# Changing a nanobody against a Variovorax DUF3297 protein

The target is a DUF3297 family protein, or possibly one domain of it, from an unclassified Variovorax.

Target sequence: MNDSTTRPDLPDHLSIDPRSAHHVAAVFEHDIGIRFNGKDRADVEEYCVSEGWIKVPAGKTLDRKGKPLMLKLKGKVEAFYR

The site combines strand residues (Leu14, Ile32, Ile34, Glu45 to Tyr47), a helical stretch (Ala25, Phe28, Glu29) and loops that include Ile16 to Pro18 and Ala42 to Val44. The binder is a 120-residue nanobody, numbered sequentially along its chain.

Starting nanobody: QVQLQESGGGLVQAGGSLRLSCAASGRTDSLNAMAWFRQTPGKEREFVAAILFRWDATLYADSVKGRLTISRGNAKNTVSLQMNVLKPDDTAVYYCAASENRGLLRYEYWGQGTQVTVSS

Structure prediction before any mutation:
Amino acid sequence: MNDSTTRPDLPDHLSIDPRSAHHVAAVFEHDIGIRFNGKDRADVEEYCVSEGWIKVPAGKTLDRKGKPLMLKLKGKVEAFYR
Amino acid sequence: QVQLQESGGGLVQAGGSLRLSCAASGRTDSLNAMAWFRQTPGKEREFVAAILFRWDATLYADSVKGRLTISRGNAKNTVSLQMNVLKPDDTAVYYCAASENRGLLRYEYWGQGTQVTVSS
């Protein structure tokens, strides 16, 4: 159980989407950073470290359901608390 | 640039209620989330609750679930924190925060804070 003084380990696979099976609400109590291929990214909505990818919005383009079109980018992923 | 102003803090007896409000002004059309944090002297700032505008979803710290409720206010770009069944442990400065980033939440904007004091 997570209390106010202990941050949970960041999971290998995490999504900001509250309806995703990979959403872990407790980690979002803290500021999360992502480096992709050594560079900070502020637009990552989902990542997987072991598989080496991030998902980011493709600008303002929307899919047929009105949601942002997402890009899956392959590379080295580092997740950390800020 | 966004400015945040909290209001509604004060002194209340244990078991009582307060409603905090936070109004965002400036370039608010790009905000993706707004949140409440709180801080007591000598401790790190603690997450309380957030609204994620894109998913129309709320997040709560376990310590406040069922007692505190974040919601959109009546005015555009305003959020409220309804605080019920208050305990002395809820005494803190409450800060409004806001995020423009489309990602795993990073809060770029912060208010000055509003004091909530819960007496036994």
């Amino acid at each position: 159980m997570n209390d106010s003084t202990t941050r949970p380990d960041l999971p290998d696979h995490l999504s900001i989407d509250p309806r995703s099976a990979h959403h872990v609400a407790a980690v979002f109590e803290h500021d999360i950073g992502i480096r992709f291929n050594g560079k900070d990214r502020a637009d990552v909505e989902e990542y997987c470290v072991s598989e080496g990818w991030i998902k980011v919005p493709a600008g303002k383009t929307l899919d047929r359901k009105g949601k942002p079109l997402m890009l899956k980018l392959k590379g080295k992923v580092e997740a950390f608390y800020r | 640039q966004v400015q945040l102003q909290e209001s509604g803090g004060g002194l209340v007896q244990a078991g009582g209620s307060l409603r905090l409000s936070c109004a965002a002004s400036g370039r608010t059309d790009s905000l993706n989330a707004m949140a409440w944090f709180r801080q007591t002297p000598g401790k790190e700032r603690e997450f309380v609750a957030a609204i994620l505008f894109r998913w129309d979803a709320t997040l709560y710290a376990d310590s406040v679930k069922g007692r505190l409720t974040i919601s959109r206010g009546n005015a555009k770009n305003t959020v409220s924190l309804q605080m019920n069944v208050l305990k002395p442990d809820d005494t803190a400065v409450y800060y409004c925060a806001a995020s423009e980033n489309r990602g795993l939440l990073r809060y770029e904007y912060w208010g000055q804070g509003t004091q909530v004091t819960v007496s036994s």

All structures and binding effects here are model predictions, not experimental findings. Each mutant is made from, and compared with, the best design so far.

## L52N

What happens when CDR2's Leu52 becomes asparagine?

The mutant ranks far lower and is dropped. Leucine rests against the target's Ile16, whereas with asparagine the model finds no reliable binding arrangement. A polar amide is probably a poor partner for that hydrocarbon side chain.

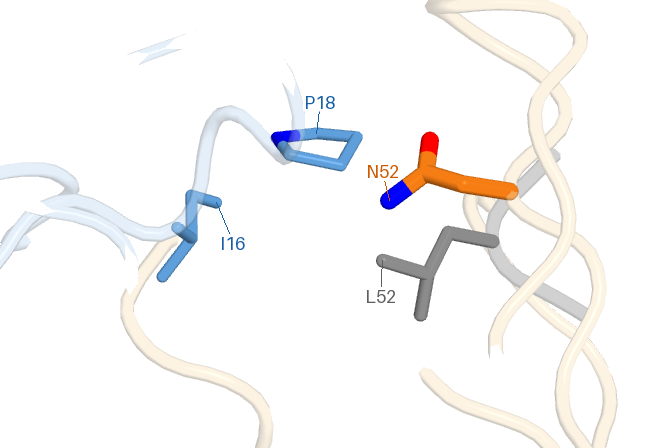
L52N beside the target's Ile16 and Pro18, with the old side chain gray, the new one orange and target residues blue. The close-ups each come from a single predicted structure, whose polar contacts are dashed; some don't hold up in repeat predictions, and the text doesn't count them.

## R54L

How does leucine fare in place of Arg54 in CDR2?

It comes out behind in the prediction, so arginine stays. Arg54 forms a salt bridge with the target's Glu45. Leucine has no charge to offer and finds no lasting contact, which likely explains the loss.

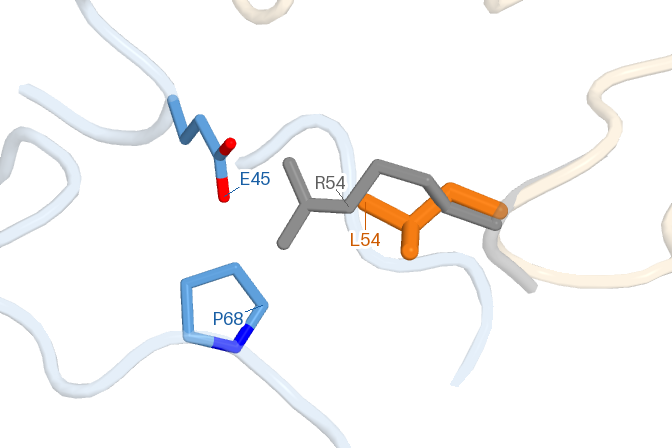
R54L with the target's Glu45 and Pro68.

## L105G

What follows from removing the side chain of CDR3's Leu105?

The modelled interface deteriorates, and leucine is retained. It lies against the target's Ile16 and Phe28, while glycine only grazes Phe28, His30 and Asp31. Backbone hydrogen bonding to the target's Ala42 also shifts from the binder's Asn101 to Gly103, suggesting that the loop rearranges without leucine's support.

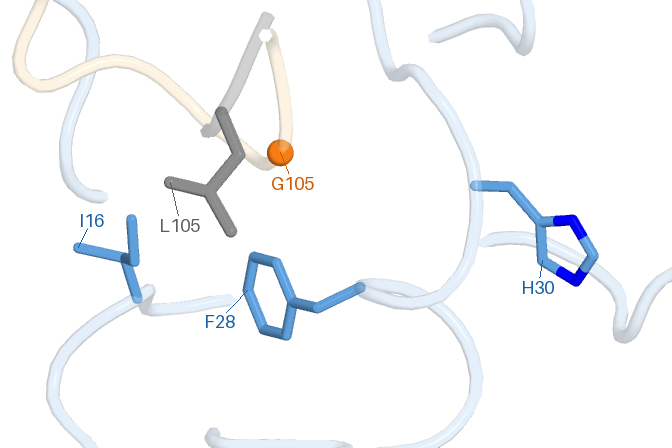
L105G with the target's Ile16, Phe28 and His30.

## L104M

What does methionine do at CDR3 position 104?

It is predicted to boost binding, and this mutant becomes the best design so far. Leucine sits among the target's Ile16, Phe28, Ile32, Ile34, Glu45 and Tyr47, with a backbone hydrogen bond to Val44. Methionine gives up Ile34, keeps the rest and reaches Leu14 and Glu46. Its longer, flexible chain may fit this largely hydrophobic pocket more closely.

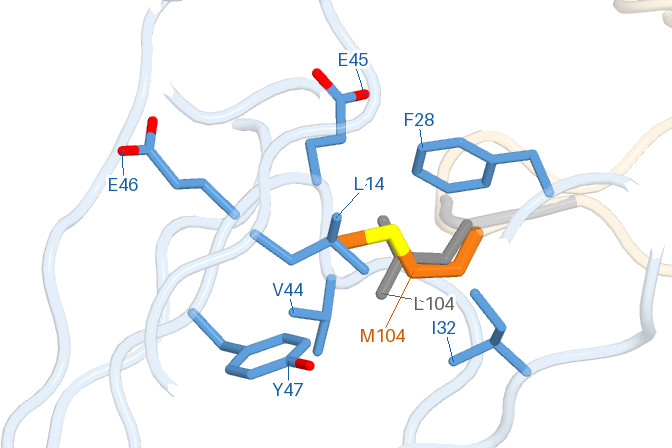
L104M among the target's Leu14, Phe28, Ile32, Val44 and Glu45 to Tyr47.

## R106N

How does the design respond to asparagine in place of CDR3's Arg106?

It ranks lower, and the change is set aside. Arginine lies against the target's Arg82, bringing like charges together. Asparagine keeps the contact without the repulsion, but the binder's Met104 loses the target's Glu45 and Glu46 while gaining Ile34. That shift may outweigh the electrostatic relief.

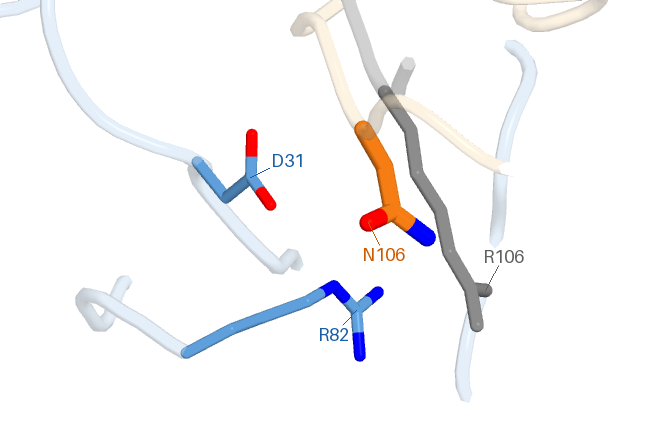
R106N with the target's Asp31 and Arg82.

## M104H

What is the effect of histidine at CDR3 position 104?

The modelled interface deteriorates sharply, so Met104 remains. Histidine touches the target's Ile32 and Ala42 and hydrogen-bonds to the Ile32 backbone, but loses most of methionine's pocket contacts and the backbone bond to Val44. A rigid, polar ring seems ill suited to the pocket.

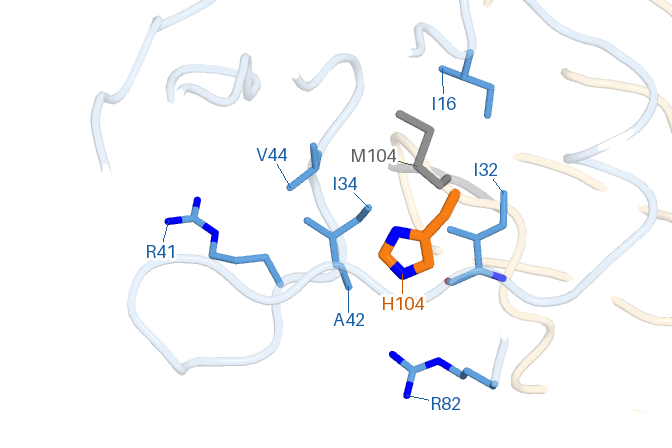
M104H with the target's Ile16, Ile32, Ile34, Arg41, Ala42, Val44 and Arg82.

## R54Y

Where does tyrosine at CDR2 position 54 leave the design?

It comes out far behind in the prediction and is discarded. Arginine pairs with the target's Glu45 and leans on Pro68, while tyrosine merely brushes Pro68. The binder's Trp55 also loses its hydrogen bond to the target's Asp17. Aromatic bulk apparently cannot replace the charge.

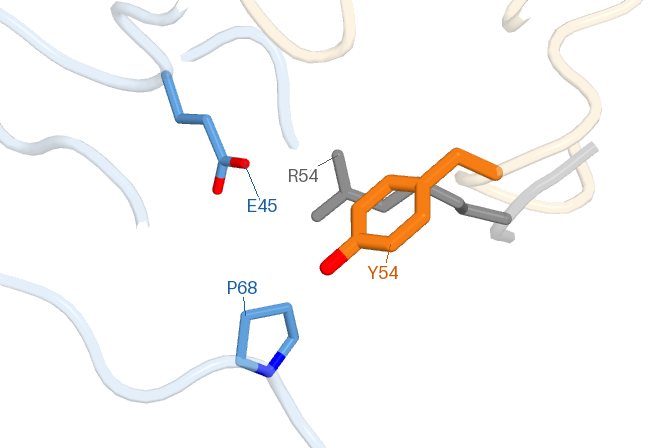
R54Y with the target's Glu45 and Pro68.

## L105S

What comes of putting serine at CDR3 position 105?

The change is predicted to diminish binding and is not kept. Leucine's contact with the target's Ile16 gives way to contact with Ala42 and a hydrogen bond to its backbone. The binder's Met104 also loses the target's Glu45 and Glu46. The new polar bond does not seem to repay the lost packing.

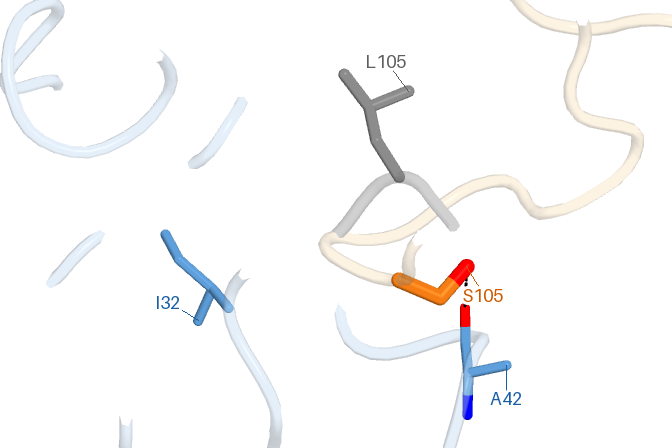
L105S with the target's Ile32 and Ala42, the old binder laid onto the new pose.

## L59V

What happens when CDR2's Leu59 is shortened to valine?

The mutant ranks much lower, so leucine stays. Leucine skims the target's His23, Ala25 and Phe28, and valine skims Pro18 and Ala25. Such light contacts do not explain so large a drop.

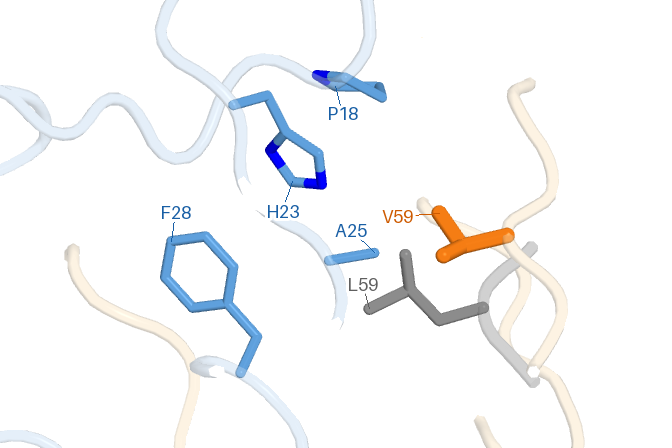
L59V with the target's Pro18, His23, Ala25 and Phe28.

## L105Y

How does tyrosine compare with Leu105 in CDR3?

Tyrosine comes out behind in the prediction and is dropped. Both residues touch the target's Ile16, but with tyrosine the binder's Met104 loses the target's Glu45 and Glu46, and Trp55 loses its bond to Asp17. The larger ring may displace its neighbors.

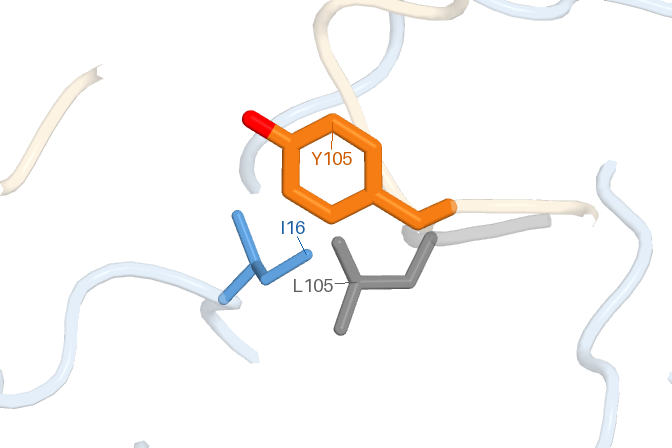
L105Y beside the target's Ile16.

## W55V

What does exchanging CDR2's Trp55 for valine do?

It is predicted to diminish binding greatly, and tryptophan is retained. The indole covers the target's Ile16, Asp17 and Pro18, and Trp55 hydrogen-bonds to Asp17. With valine, the model cannot place the binder with confidence. Valine has neither the broad surface nor a side-chain donor, and both may matter.

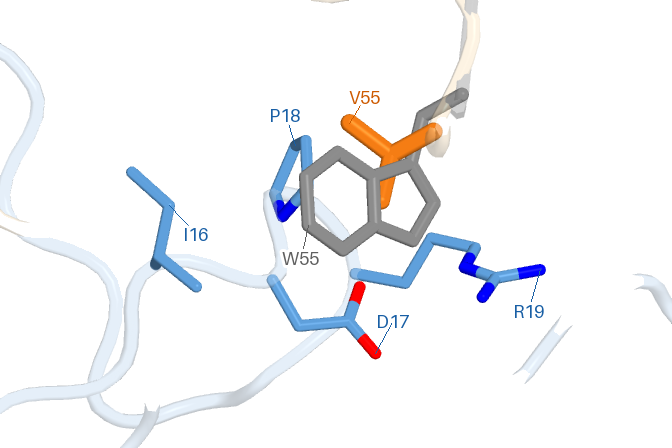
W55V with the target's Ile16 to Arg19, the mutant laid onto the earlier design's pose.

## R102I

What is the result of replacing CDR3's Arg102 with isoleucine?

The modelled interface improves, and Ile102 joins Met104 in the best design so far. Arginine forms a salt bridge with the target's Glu45 and touches Pro57. Isoleucine instead nestles against Ile16 and Glu45, and the binder's Leu52 regains contact with Ile16. Covering that hydrophobic residue may be worth more than this salt bridge, especially as the binder's Arg54 already pairs with Glu45.

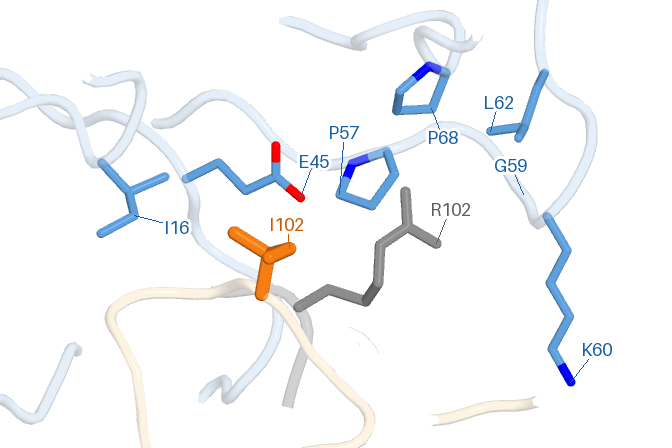
R102I with the target's Ile16, Glu45, Pro57, Gly59, Lys60, Leu62 and Pro68.

## R106N with Ile102 present

How does asparagine at CDR3 position 106 fare in this background?

The predicted ranking is essentially unchanged, so Arg106 stays. Asparagine trades arginine's like-charge contact with the target's Arg82 for hydrogen bonds to Asp31 and the Ile32 backbone. The same change ranked lower before, so its effect appears to depend on the surrounding loop.

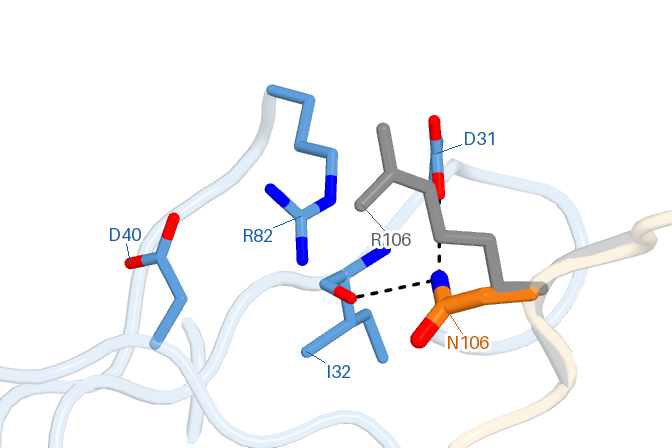
R106N with the target's Asp31, Ile32, Asp40 and Arg82.

## R54V

What happens with valine at CDR2 position 54?

The mutant ranks far lower and is set aside. Valine keeps contact with the target's Pro68 but cannot pair with Glu45, and the binder's Trp55 loses its bond to Asp17. Leucine, tyrosine and valine all forfeit the salt bridge, which points to charge as arginine's main contribution.

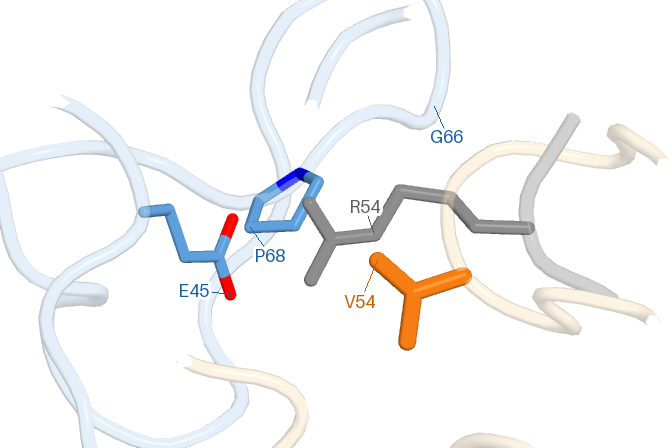
R54V with the target's Glu45, Gly66 and Pro68.

## M104R

How does arginine do in place of CDR3's Met104?

The modelled interface deteriorates severely, and methionine remains. Methionine fills the pocket lined by the target's Leu14, Phe28, Ile32, Ile34 and Tyr47, whereas arginine yields no dependable model of the complex. Burying a charge among those side chains is probably too costly.

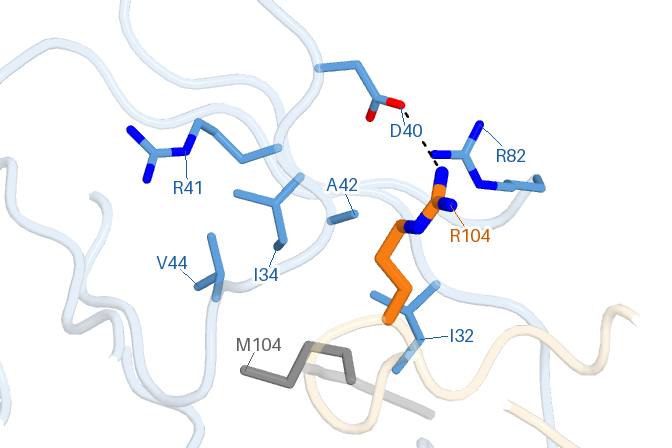
M104R with the target's Ile32, Ile34, Asp40 to Ala42, Val44 and Arg82.

## L105I

What does swapping CDR3's Leu105 for its isomer do?

Isoleucine comes out far behind in the prediction and is not kept. It touches the target's Ile16 as leucine does, but the binder's Ile102 loses its own contact there. Branching nearer the backbone may disturb the loop, though the contacts hardly account for the size of the drop.

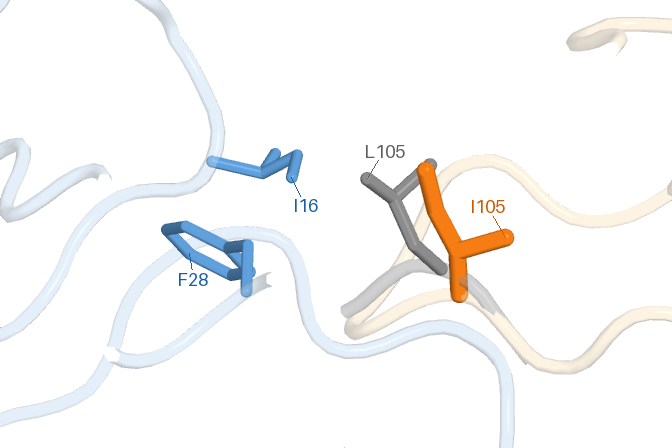
L105I with the target's Ile16 and Phe28.

## N101I

What is the effect of turning CDR3's Asn101 into isoleucine?

The change is predicted to boost binding and is carried into the best design so far. By this stage asparagine only grazes the target's Ala42, while isoleucine settles against Asp43. Having no polar group in its side chain, it presumably helps through a closer fit to this loop.

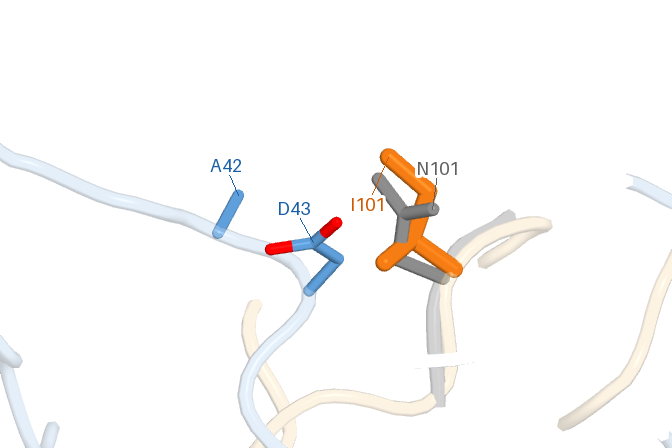
N101I with the target's Ala42 and Asp43.

## G103L

What happens when CDR3's Gly103 becomes leucine?

The mutant ranks much lower, so glycine stays. Glycine lies lightly against the target's Ile16 and Ala42 to Glu45. Leucine reaches Phe28, Ile34, Val44 and Tyr47, which the binder's Met104 normally contacts. Met104 loses the target's Leu14, and the binder's Ile101 loses Asp43. The added side chain seems to compete with methionine for the pocket.

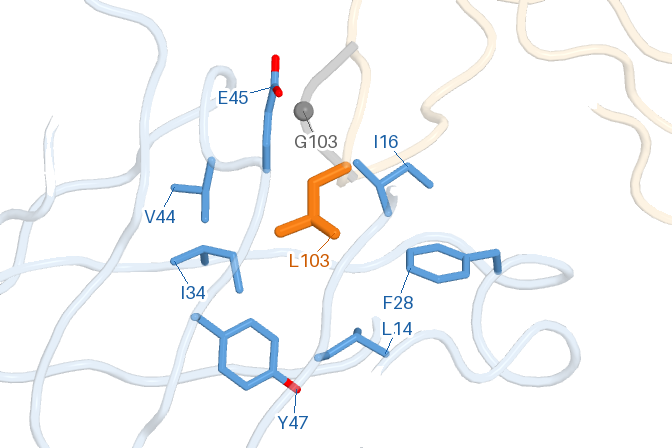
G103L with the target's Leu14, Ile16, Phe28, Ile34, Val44, Glu45 and Tyr47.

## L59I

How does isoleucine compare with Leu59 in CDR2?

The two come out about level in the prediction, and leucine is retained. Isoleucine makes firmer contact with the target's Phe28 in place of leucine's light touches on His23, Ala25 and Phe28. Given the valine result, side-chain size may matter more here than branching.

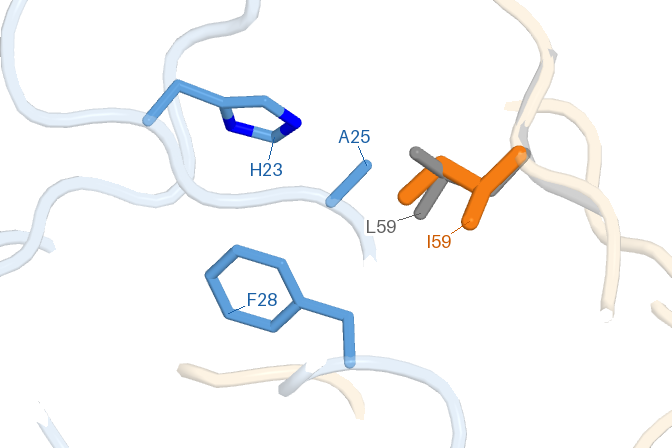
L59I with the target's His23, Ala25 and Phe28.

## What this target wants from a binder

The best design overall carries N101I/R102I/L104M. It ranks far higher than the starting nanobody, with a confidently predicted interface.

Final nanobody: QVQLQESGGGLVQAGGSLRLSCAASGRTDSLNAMAWFRQTPGKEREFVAAILFRWDATLYADSVKGRLTISRGNAKNTVSLQMNVLKPDDTAVYYCAASEIIGMLRYEYWGQGTQVTVSS

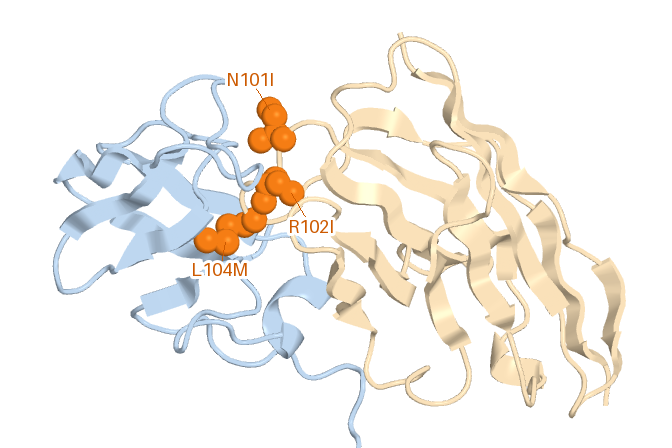
The whole final complex, with the target pale blue, the binder pale orange and the changed side chains as orange spheres.

In CDR3, the predictions favor a flexible hydrophobic residue, methionine, at position 104. It fills the target's pocket around Leu14, Phe28, Ile32, Ile34 and Tyr47 while its backbone bonds to Val44. Glycine at binder position 103 appears to leave it room, and isoleucines at 101 and 102 lie against the target's Asp43 and Ile16, respectively. Leucine at 105 outranks every replacement tried, and asparagine at 106 offers no gain over arginine.

In CDR2, the predictions favor Leu52 against the target's Ile16, a positive Arg54 opposite Glu45, the broad ring of Trp55 over Ile16 to Pro18, and leucine or isoleucine at binder position 59.

They argue against polar or charged side chains at binder positions 52 and 104, uncharged replacements at 54, smaller residues at 55 and 59, and bulk at 103. New contacts appear to help only when the existing fit around the pocket and the target's Ile16 is preserved.